Engineer: The target is a bacterial spore coat protein U/FanG domain-containing protein.

Target sequence: MVRRFNIGSALLVAGSLFASVATPMAAMASTASSNLSVSASVSPSCTISTSALSFGSYDPVSANTSLALNGTGSVTTTCTNGASATIILDQGSNPSGGSSNAAPLRMMSNGSGNNLSYALYQDSARTTTWGNTAGTGLGVIGSGTSQTNTIYGSIAGGQNVPVGNYSDTVVATISF

Starting antibody Fv: VH: EVQLVESGGGLVQPGKSLKLSCEASGFTLDQLLNHWVRQAPGRGLESVAYIGDNVSHTKYADAVKGRFTVSRDNAKNLLFLQMNILKSEDTAMYYCARFGGPIDYWGQGTMVTVSS VL: DIQMTQSPSSLPASLGDRVTINCQASQDVNNNLNWYQQKPGKAPKLLIYYANKLADGVPSRFSGSGSGRDSSFTISSLESEDIGSYYCQQTKRLPLTFGPGTKLEIK

The two are predicted to dock like this:
């Protein structure tokens, strides 16, 4: 079919014949466009909540004469996807002398002048203190969904304190 | 098109310093967390340093704390890693990486060799 | 720190094989787990993010699954271009940590 129109005819005729055939359809294909710039921003945002850490019964005379009493609580955060944040724990309401934000010395109180020392850690082996500074807090990255991290607690053995109930309040903060 | 190009690697003696650079194009560094990852020859990947959208928010691997400093020049779209008091165990390919949830873009790497 | 392990460390396989690589975290990482491919002499490349999501431009023969402490990566039918090392990575806690890698070889 192509050979019946000769190469010269096809080149010469291609311009003419295609122009004739395309006239009505080309009019329907006319368009104009312009870009609309659309923008938004997403800022980092975090929420934080905690579950209680309860040690239960501390027995400095028998079970805990030399063995620590361990317990766990948790902190739950939801941060914007990709946000870098640090979870810090304050020194509590009953810090011991020499306590600092970088090296907390936390105590529970019975409200009558008696204190029971305890520690809070970032790891299950209880080797990394959970402090109240950027360098001593727990670094996390947001995923846009809820993330839970365990707070590891320990009451050292051999603390001879009066019978009673001992408590403390620790403020957990997420810095982002 | 997103690109990350590292430079500044080389041979250096123990105890000396070296500064790595990463040039970003196709995005601005202050929009995302930026990251240095290294790989010792024949070894796996190791995170080294992070800098967030706020240049005051930086984090380091324990192995490099106090010796390495990450920084950023937003006007030039450059990420830096200042490496001081270099040790033989710092010998590695150093990658610049963009963190958008995963590391979605990596540079080609720049080789740092620490030997006497 | 969250430690990551991978198995196997080396994996000889034939073209067309189904290949599975396992990753375990020392603690729960939810779905905050990524997989990277590193071809010899090249930078790593993202394959899978959030445990099971395929990165843009990655062939559908690659997939990921799992959550919590245990995740896996699968190539449904091995191709010659898939040779290289494969790394998992957790992104729940800083520092971000990688698995030790799995070297995939054609036998």
């Amino acid at each position: 079919m192509v050979r019946r129109f000769n190469i010269g005819s096809a080149l010469l005729v291609a311009g003419s014949l295609f122009a004739s055939v395309a006239t009505p359809m080309a009019a329907m294909a006319s368009t104009a466009s312009s870009n609309l710039s659309v923008s938004a921003s997403v800022s980092p945002s975090c929420t934080i909540s905690t579950s209680a850490l309860s040690f239960g019964s501390y027995d400095p005379v028998s079970a805990n004469t030399s063995l620590a009493l361990n317990g766990t609580g948790s902190v739950t955060t939801t941060c914007t996807n990709g946000a870098s944040a640090t979870i810090i724990l304050d020194q509590g309401s009953n810090p011991s002398g020499g306590s600092s934000n970088a090296a907390p010395l936390r105590m529970m109180s019975n409200g009558s002048g008696n204190n029971l020392s305890y520690a809070l850690y970032q790891d299950s082996a209880r080797t990394t203190t959970w402090g109240n500074t950027a360098g001593t807090g727990l670094g996390v990255i947001g995923s846009g969904t809820s993330q839970t991290n365990t707070i590891y607690g320990s009451i050292a053995g051999g603390q001879n304190v009066p019978v009673g109930n001992y408590s403390d309040t620790v403020v957990a903060t997420i810095s982002f | 098109e997103v690109q990350l190009v590292e430079s500044g690697g080389g041979l250096v003696q123990p105890g000396k310093s070296l500064k790595l650079s990463c040039e970003a194009s196709g995005f601005t560094l202050d929009q995302l967390l930026n990251h240095w990852v290294r790989q010792a020859p024949g070894r796996g990947l190791e995170s080294v340093a992070y800098i967030g959208d706020n240049v005051s928010h930086t984090k380091y691997a324990d192995a490099v704390k106090g010796r390495f400093t990450v920084s950023r020049d937003n006007a030039k779209n450059l990420l830096f890693l200042q490496m001081n008091i270099l040790k033989s165990e710092d010998t590695a390919m150093y990658y610049c990486a963009r963190f958008g949830g995963p590391i979605d873009y990596w540079g080609q790497g720049t080789m740092v060799t620490v030997s006497s | 720190d969250i430690q990551m392990t991978q198995s196997p460390s080396s994996l000889p396989a034939s073209l067309g094989d189904r290949v599975t690589i396992n990753c375990q975290a020392s603690q729960d990482v939810n779905n905050n787990l990524n997989w990277y491919q590193q071809k010899p002499g090249k930078a790593p490349k993202l394959l899978i993010y959030y445990a099971n999501k395929l990165a843009d431009g990655v062939p559908s023969r690659f997939s990921g699954s799992g959550s919590g402490r245990d995740s896996s990566f699968t190539i449904s039918s091995l191709e010659s271009e898939d040779i290289g090392s494969y790394y998992c990575q957790q992104t729940k806690r800083l520092p971000l940590t990688f698995g030790p890698g799995t070297k995939l070889e054609i036998k």

All structures discussed here, and all gains, losses and ties in binding, are computed rather than measured.

Numbering sequentially along the binder's heavy (H:) and light (L:) chains, what happens with H:K59L in CDR-H2 and L:Y50H in CDR-L2?

Analyst: This variant is predicted to bind worse than the start, which remains the current lead. The changes remove a positive charge and shrink an aromatic ring, but neither design can be placed reliably on the target, so contacts offer no explanation.

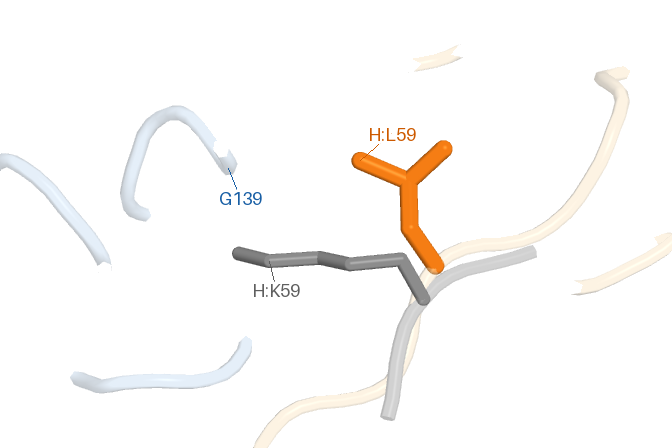
H:K59L near target G139, with the old binder overlaid on the new pose, the old side chain gray, the new orange and the target blue. Here and below, any dashes link polar atoms that lie close in one sampled model; a bond that most other predictions lack is treated as absent in the text.

Engineer: What about L:N32I in CDR-L1?

Analyst: It is predicted to bind better and becomes the current lead. With asparagine there is no dependable pose, whereas L:I32 rests against target S143 and Q147. A branched nonpolar side chain may help seat the loop by covering the carbon portions of these polar residues.

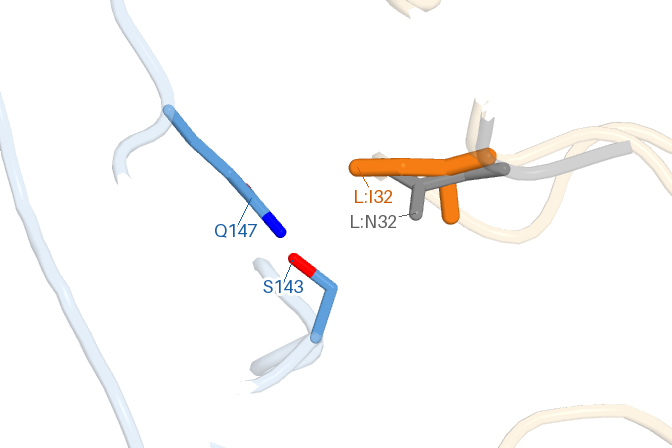
L:N32I beside target S143 and Q147.

Engineer: How does L:K92Q in CDR-L3 fare?

Analyst: Better binding is predicted, so the change is kept. Like lysine, glutamine touches target Q147 and makes a backbone-to-backbone hydrogen bond with I141, but it bonds to target N149 in place of the T148 backbone. L:N30 picks up that backbone and L:Q27 bonds to target Y152, while L:L94 loses target I141. A neutral amide may suit this polar strand better than a long, charged side chain.

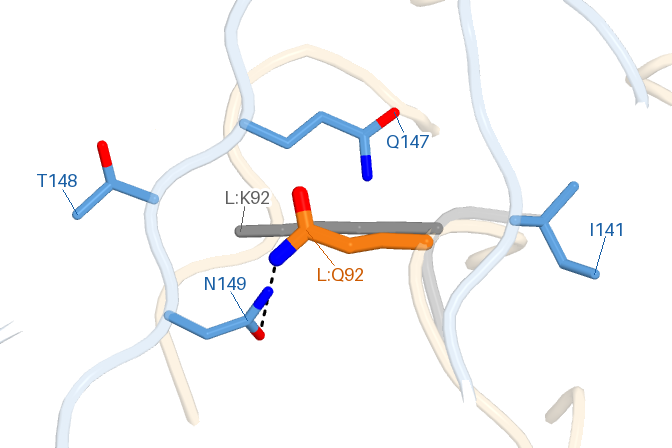
L:K92Q with target I141, Q147, T148 and N149.

Engineer: And L:N30D in CDR-L1 together with L:R93G in CDR-L3?

Analyst: The pair is predicted to bind far worse and is dropped. In the current lead, L:N30 touches target Q147 and bonds to the T148 backbone, while L:R93 bonds to the target Q122 backbone and leans on L138. The variant has no reliable pose. The added negative charge, the missing arginine or a looser loop could each be responsible.

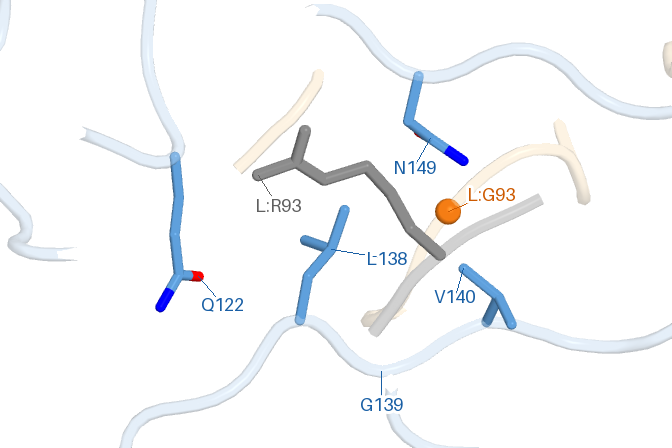
L:R93G with target Q122, L138, G139, V140 and N149.

Engineer: What comes of pairing H:D53N in CDR-H2 with L:N30G?

Analyst: Predicted binding is about the same, so the current lead stays. H:D53 has no persistent contact, whereas asparagine hydrogen-bonds to target S84, including its backbone. Glycine gives up L:N30's contacts with target Q147 and T148. Nearby, L:I32 loses target S143 and L:Q92 loses target Q147, while L:L94 regains target I141. The gains and losses may cancel, or may simply matter little.

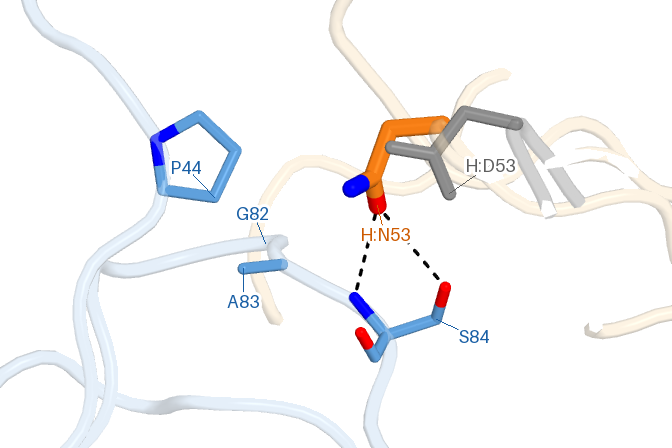
H:D53N with target P44, G82, A83 and S84.

Engineer: What does L:R93F do?

Analyst: That variant is predicted to bind far worse, so arginine stays. Phenylalanine could in principle cover target L138, but its ring cannot replace arginine's hydrogen bond to the target Q122 backbone, and the pose becomes uncertain. Bulk alone seems insufficient here.

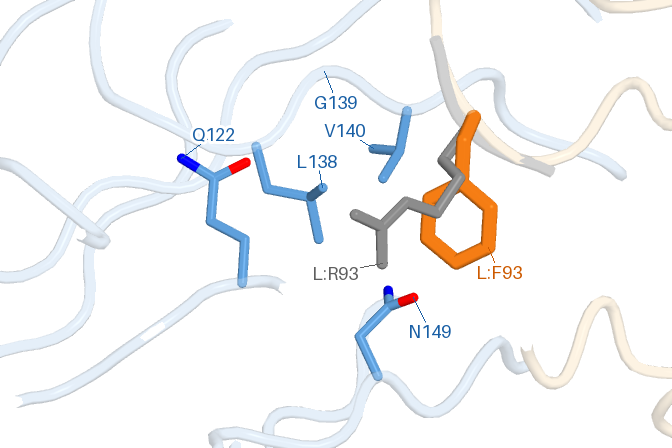
L:R93F with target Q122, L138, G139, V140 and N149.

Engineer: And H:D53N alone?

Analyst: It is predicted to bind about the same as the current lead, and is not kept. Unlike aspartate, asparagine again bonds to target S84, and H:H57 gains contact with target F176, to no evident benefit. New hydrogen bonds may only repay the cost of displacing water. The similar result with and without L:N30G also suggests that L:N30's side chain is dispensable.

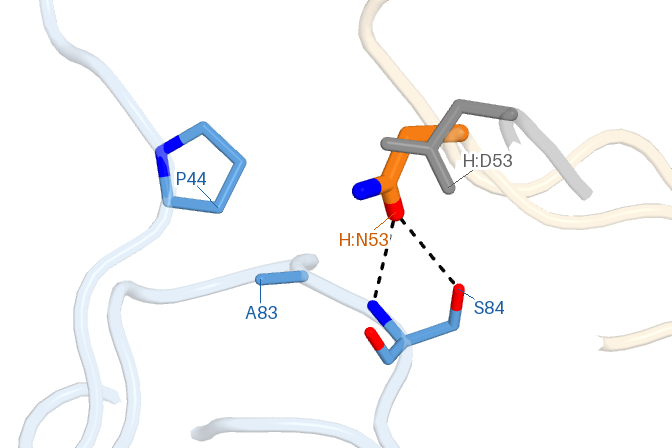
H:D53N with target P44, A83 and S84.

Engineer: What about H:S56I in CDR-H2?

Analyst: Predicted binding hardly moves, and serine stays. Serine only grazes target A134, while isoleucine sits against target A85. Covering so small a side chain may bury too little surface to matter.

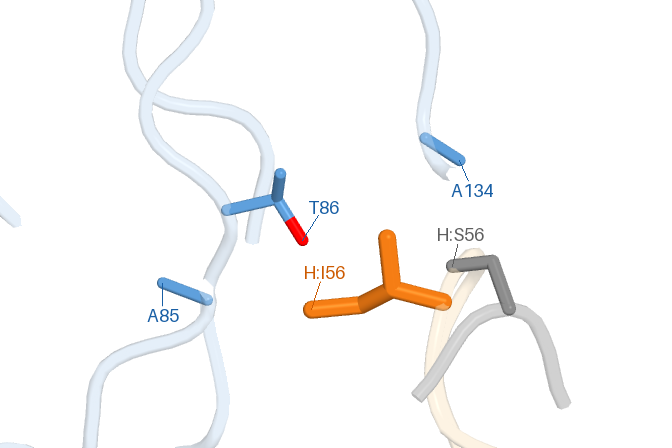
H:S56I near target A85, T86 and A134.

Engineer: How do H:D53R in CDR-H2 and L:Q27P in CDR-L1 fare together?

Analyst: The variant is predicted to bind better, and both changes enter the current lead. Neither residue at H:53 holds a lasting contact, and proline trades glutamine's hydrogen bond to target Y152 for a glancing touch. Elsewhere, H:H57 gains target F176 and L:L94 gains target I141. The benefit may be indirect, perhaps through loop shape, but this pair cannot show which change supplies it.

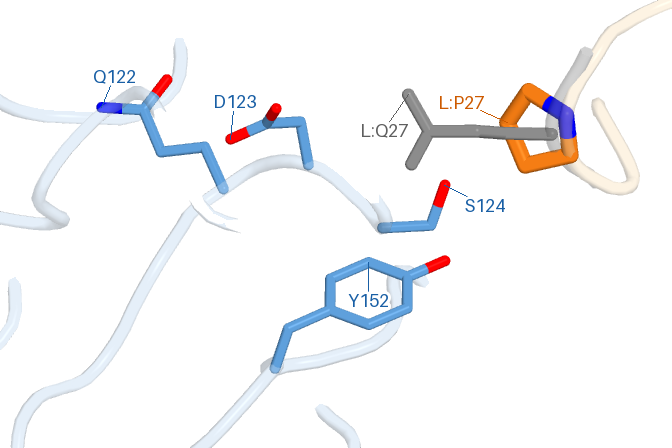
L:Q27P with target Q122, D123, S124 and Y152.

Engineer: What happens with L:Q92N?

Analyst: It is predicted to bind about as well, so glutamine stays. The shorter amide keeps the bonds to target I141 and N149 and replaces packing against Q147 with hydrogen bonding. H:R53 meets target P44, while H:H57 loses its packing with target S84 and F176. Either amide seems acceptable.

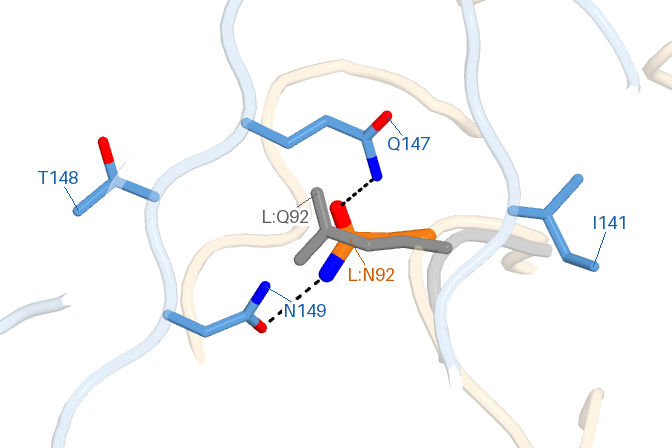
L:Q92N with target I141, Q147, T148 and N149.

Engineer: And H:P102G in CDR-H3 with L:P27Q?

Analyst: Worse binding is predicted, and neither is kept. H:102 has no steady contact either way, and L:Q27 only brushes target Q122, D123, S124 and Y152. L:Q92 gains a bond to the target T148 backbone and L:L96 reaches target I141, but H:H57 loses packing and a hydrogen bond with target S84, and L:N30 loses target Q147. Removing both prolines may loosen the loops.

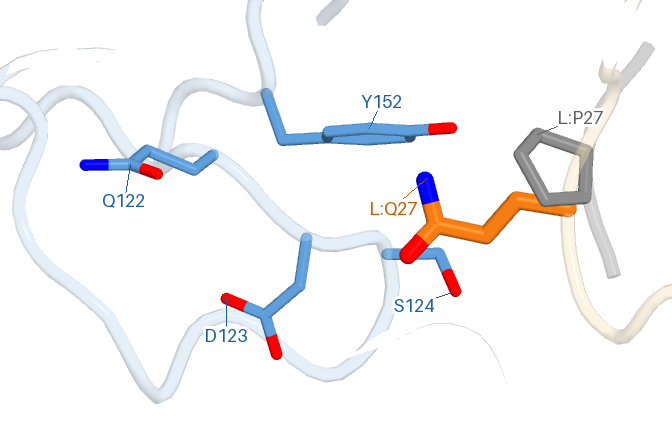
L:P27Q with target Q122, D123, S124 and Y152.

Engineer: What about L:I32N with L:Q92Y?

Analyst: This variant is predicted to bind far worse and is set aside. In the current lead both positions touch target Q147, with L:I32 also against target S143 and L:Q92 bonded to target I141 and N149. Afterwards no trustworthy pose remains. Lost nonpolar packing or crowding by tyrosine could explain it.

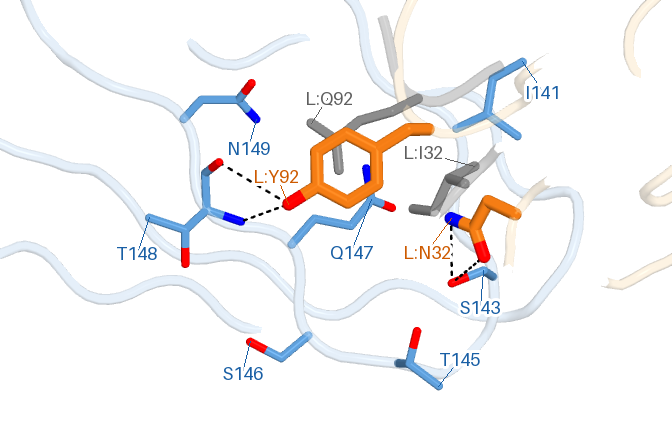
L:I32N and L:Q92Y near target I141, S143, Q147 and N149.

Engineer: How does H:G52F in CDR-H2 do?

Analyst: Far worse binding is predicted, so glycine stays. Phenylalanine presses against target S84, which glycine only skims, and H:R53 reaches target P44. However, H:H57 loses contacts with target S84 and F176, suggesting that the ring displaces a more useful neighbor.

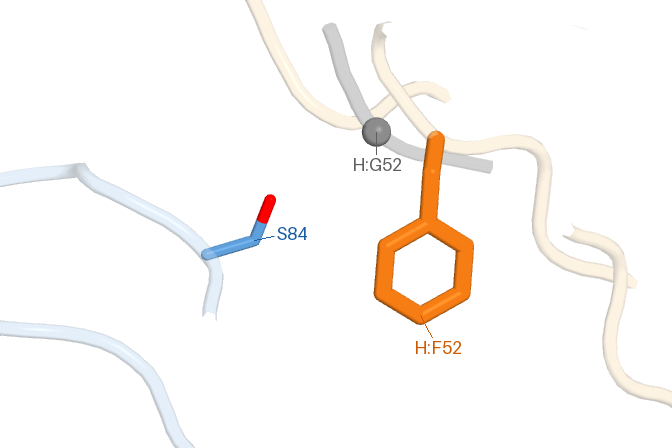
H:G52F beside target S84.

Engineer: And H:H57V in the same loop?

Analyst: It is predicted to bind worse and is dropped. Histidine hydrogen-bonds to target S84, backbone included, and lies against S84 and F176. Valine keeps no steady contact, probably because it is shorter and its side chain cannot hydrogen-bond.

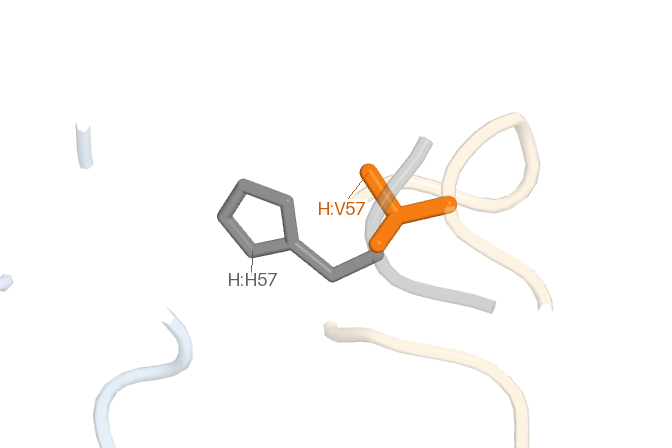
H:H57V, with the old binder overlaid on the new pose and no target residue close enough to draw.

Engineer: What does L:P27Q do by itself?

Analyst: The variant is predicted to bind far worse, so proline stays. Where proline grazes target Y152, glutamine touches target D123 and bonds to the S124 backbone, yet H:H57 gives up contacts with target S84 and F176. This isolates proline's value in the current lead: it may favor an orientation that lets both chains engage.

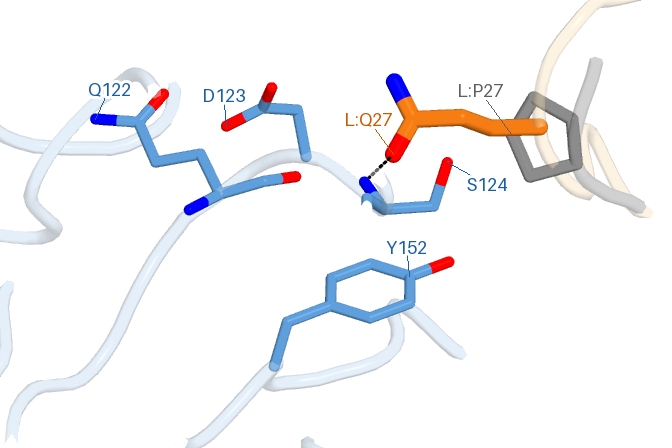
L:P27Q near target Q122, D123, S124 and Y152.

Engineer: What about H:F99Y in CDR-H3?

Analyst: Predicted binding is worse, and phenylalanine stays. It has no steady contact, whereas tyrosine reaches target I141 and H:R53 gains target P44. These added contacts do not explain the decline.

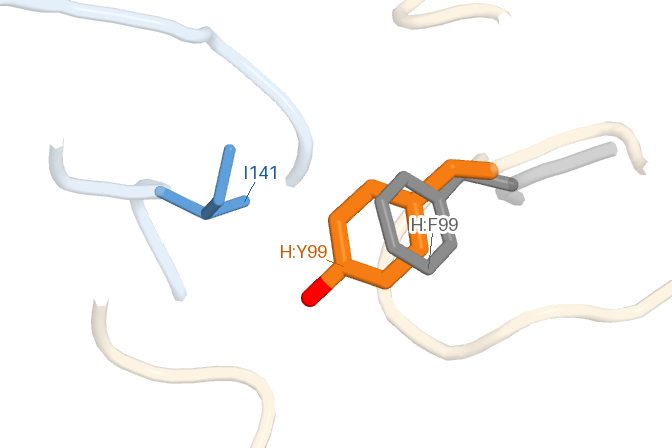
H:F99Y beside target I141.

Engineer: Which design comes out best, and what does this target want?

Analyst: The best carries H:D53R, L:Q27P, L:N32I and L:K92Q. It is predicted to bind far better than the start, with moderate confidence in the interface.

Final sequence: VH: EVQLVESGGGLVQPGKSLKLSCEASGFTLDQLLNHWVRQAPGRGLESVAYIGRNVSHTKYADAVKGRFTVSRDNAKNLLFLQMNILKSEDTAMYYCARFGGPIDYWGQGTMVTVSS VL: DIQMTQSPSSLPASLGDRVTINCQASPDVNNILNWYQQKPGKAPKLLIYYANKLADGVPSRFSGSGSGRDSSFTISSLESEDIGSYYCQQTQRLPLTFGPGTKLEIK

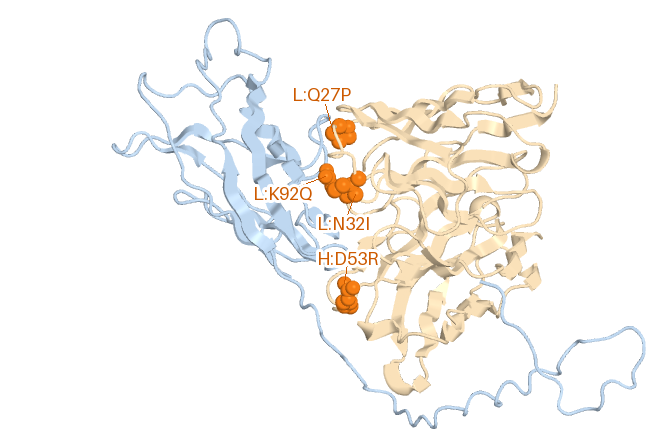
The final complex, with the target pale blue, the binder pale orange and side chains that differ from the start as orange spheres.

The predictions favor nonpolar isoleucine at L:32 against target S143 and Q147, a neutral amide at L:92 beside target N149, and arginine at L:93 reaching target Q122 and L138. The backbones of L:92 and L:94 pair with target I141 and G139, while H:L33, H:Y50 and L:L94 surround target I141 and L:Y50 meets target N81 and S143. The predictions also favor histidine at H:57 for target S84 and F176, glycine at H:52, and proline at L:27 despite its faint contact.

They argue against a bulky ring at H:52, valine at H:57, tyrosine at H:99 and phenylalanine at L:93. Extra contacts alone do not ensure better predicted binding, especially when H:H57 loses its grip on the target.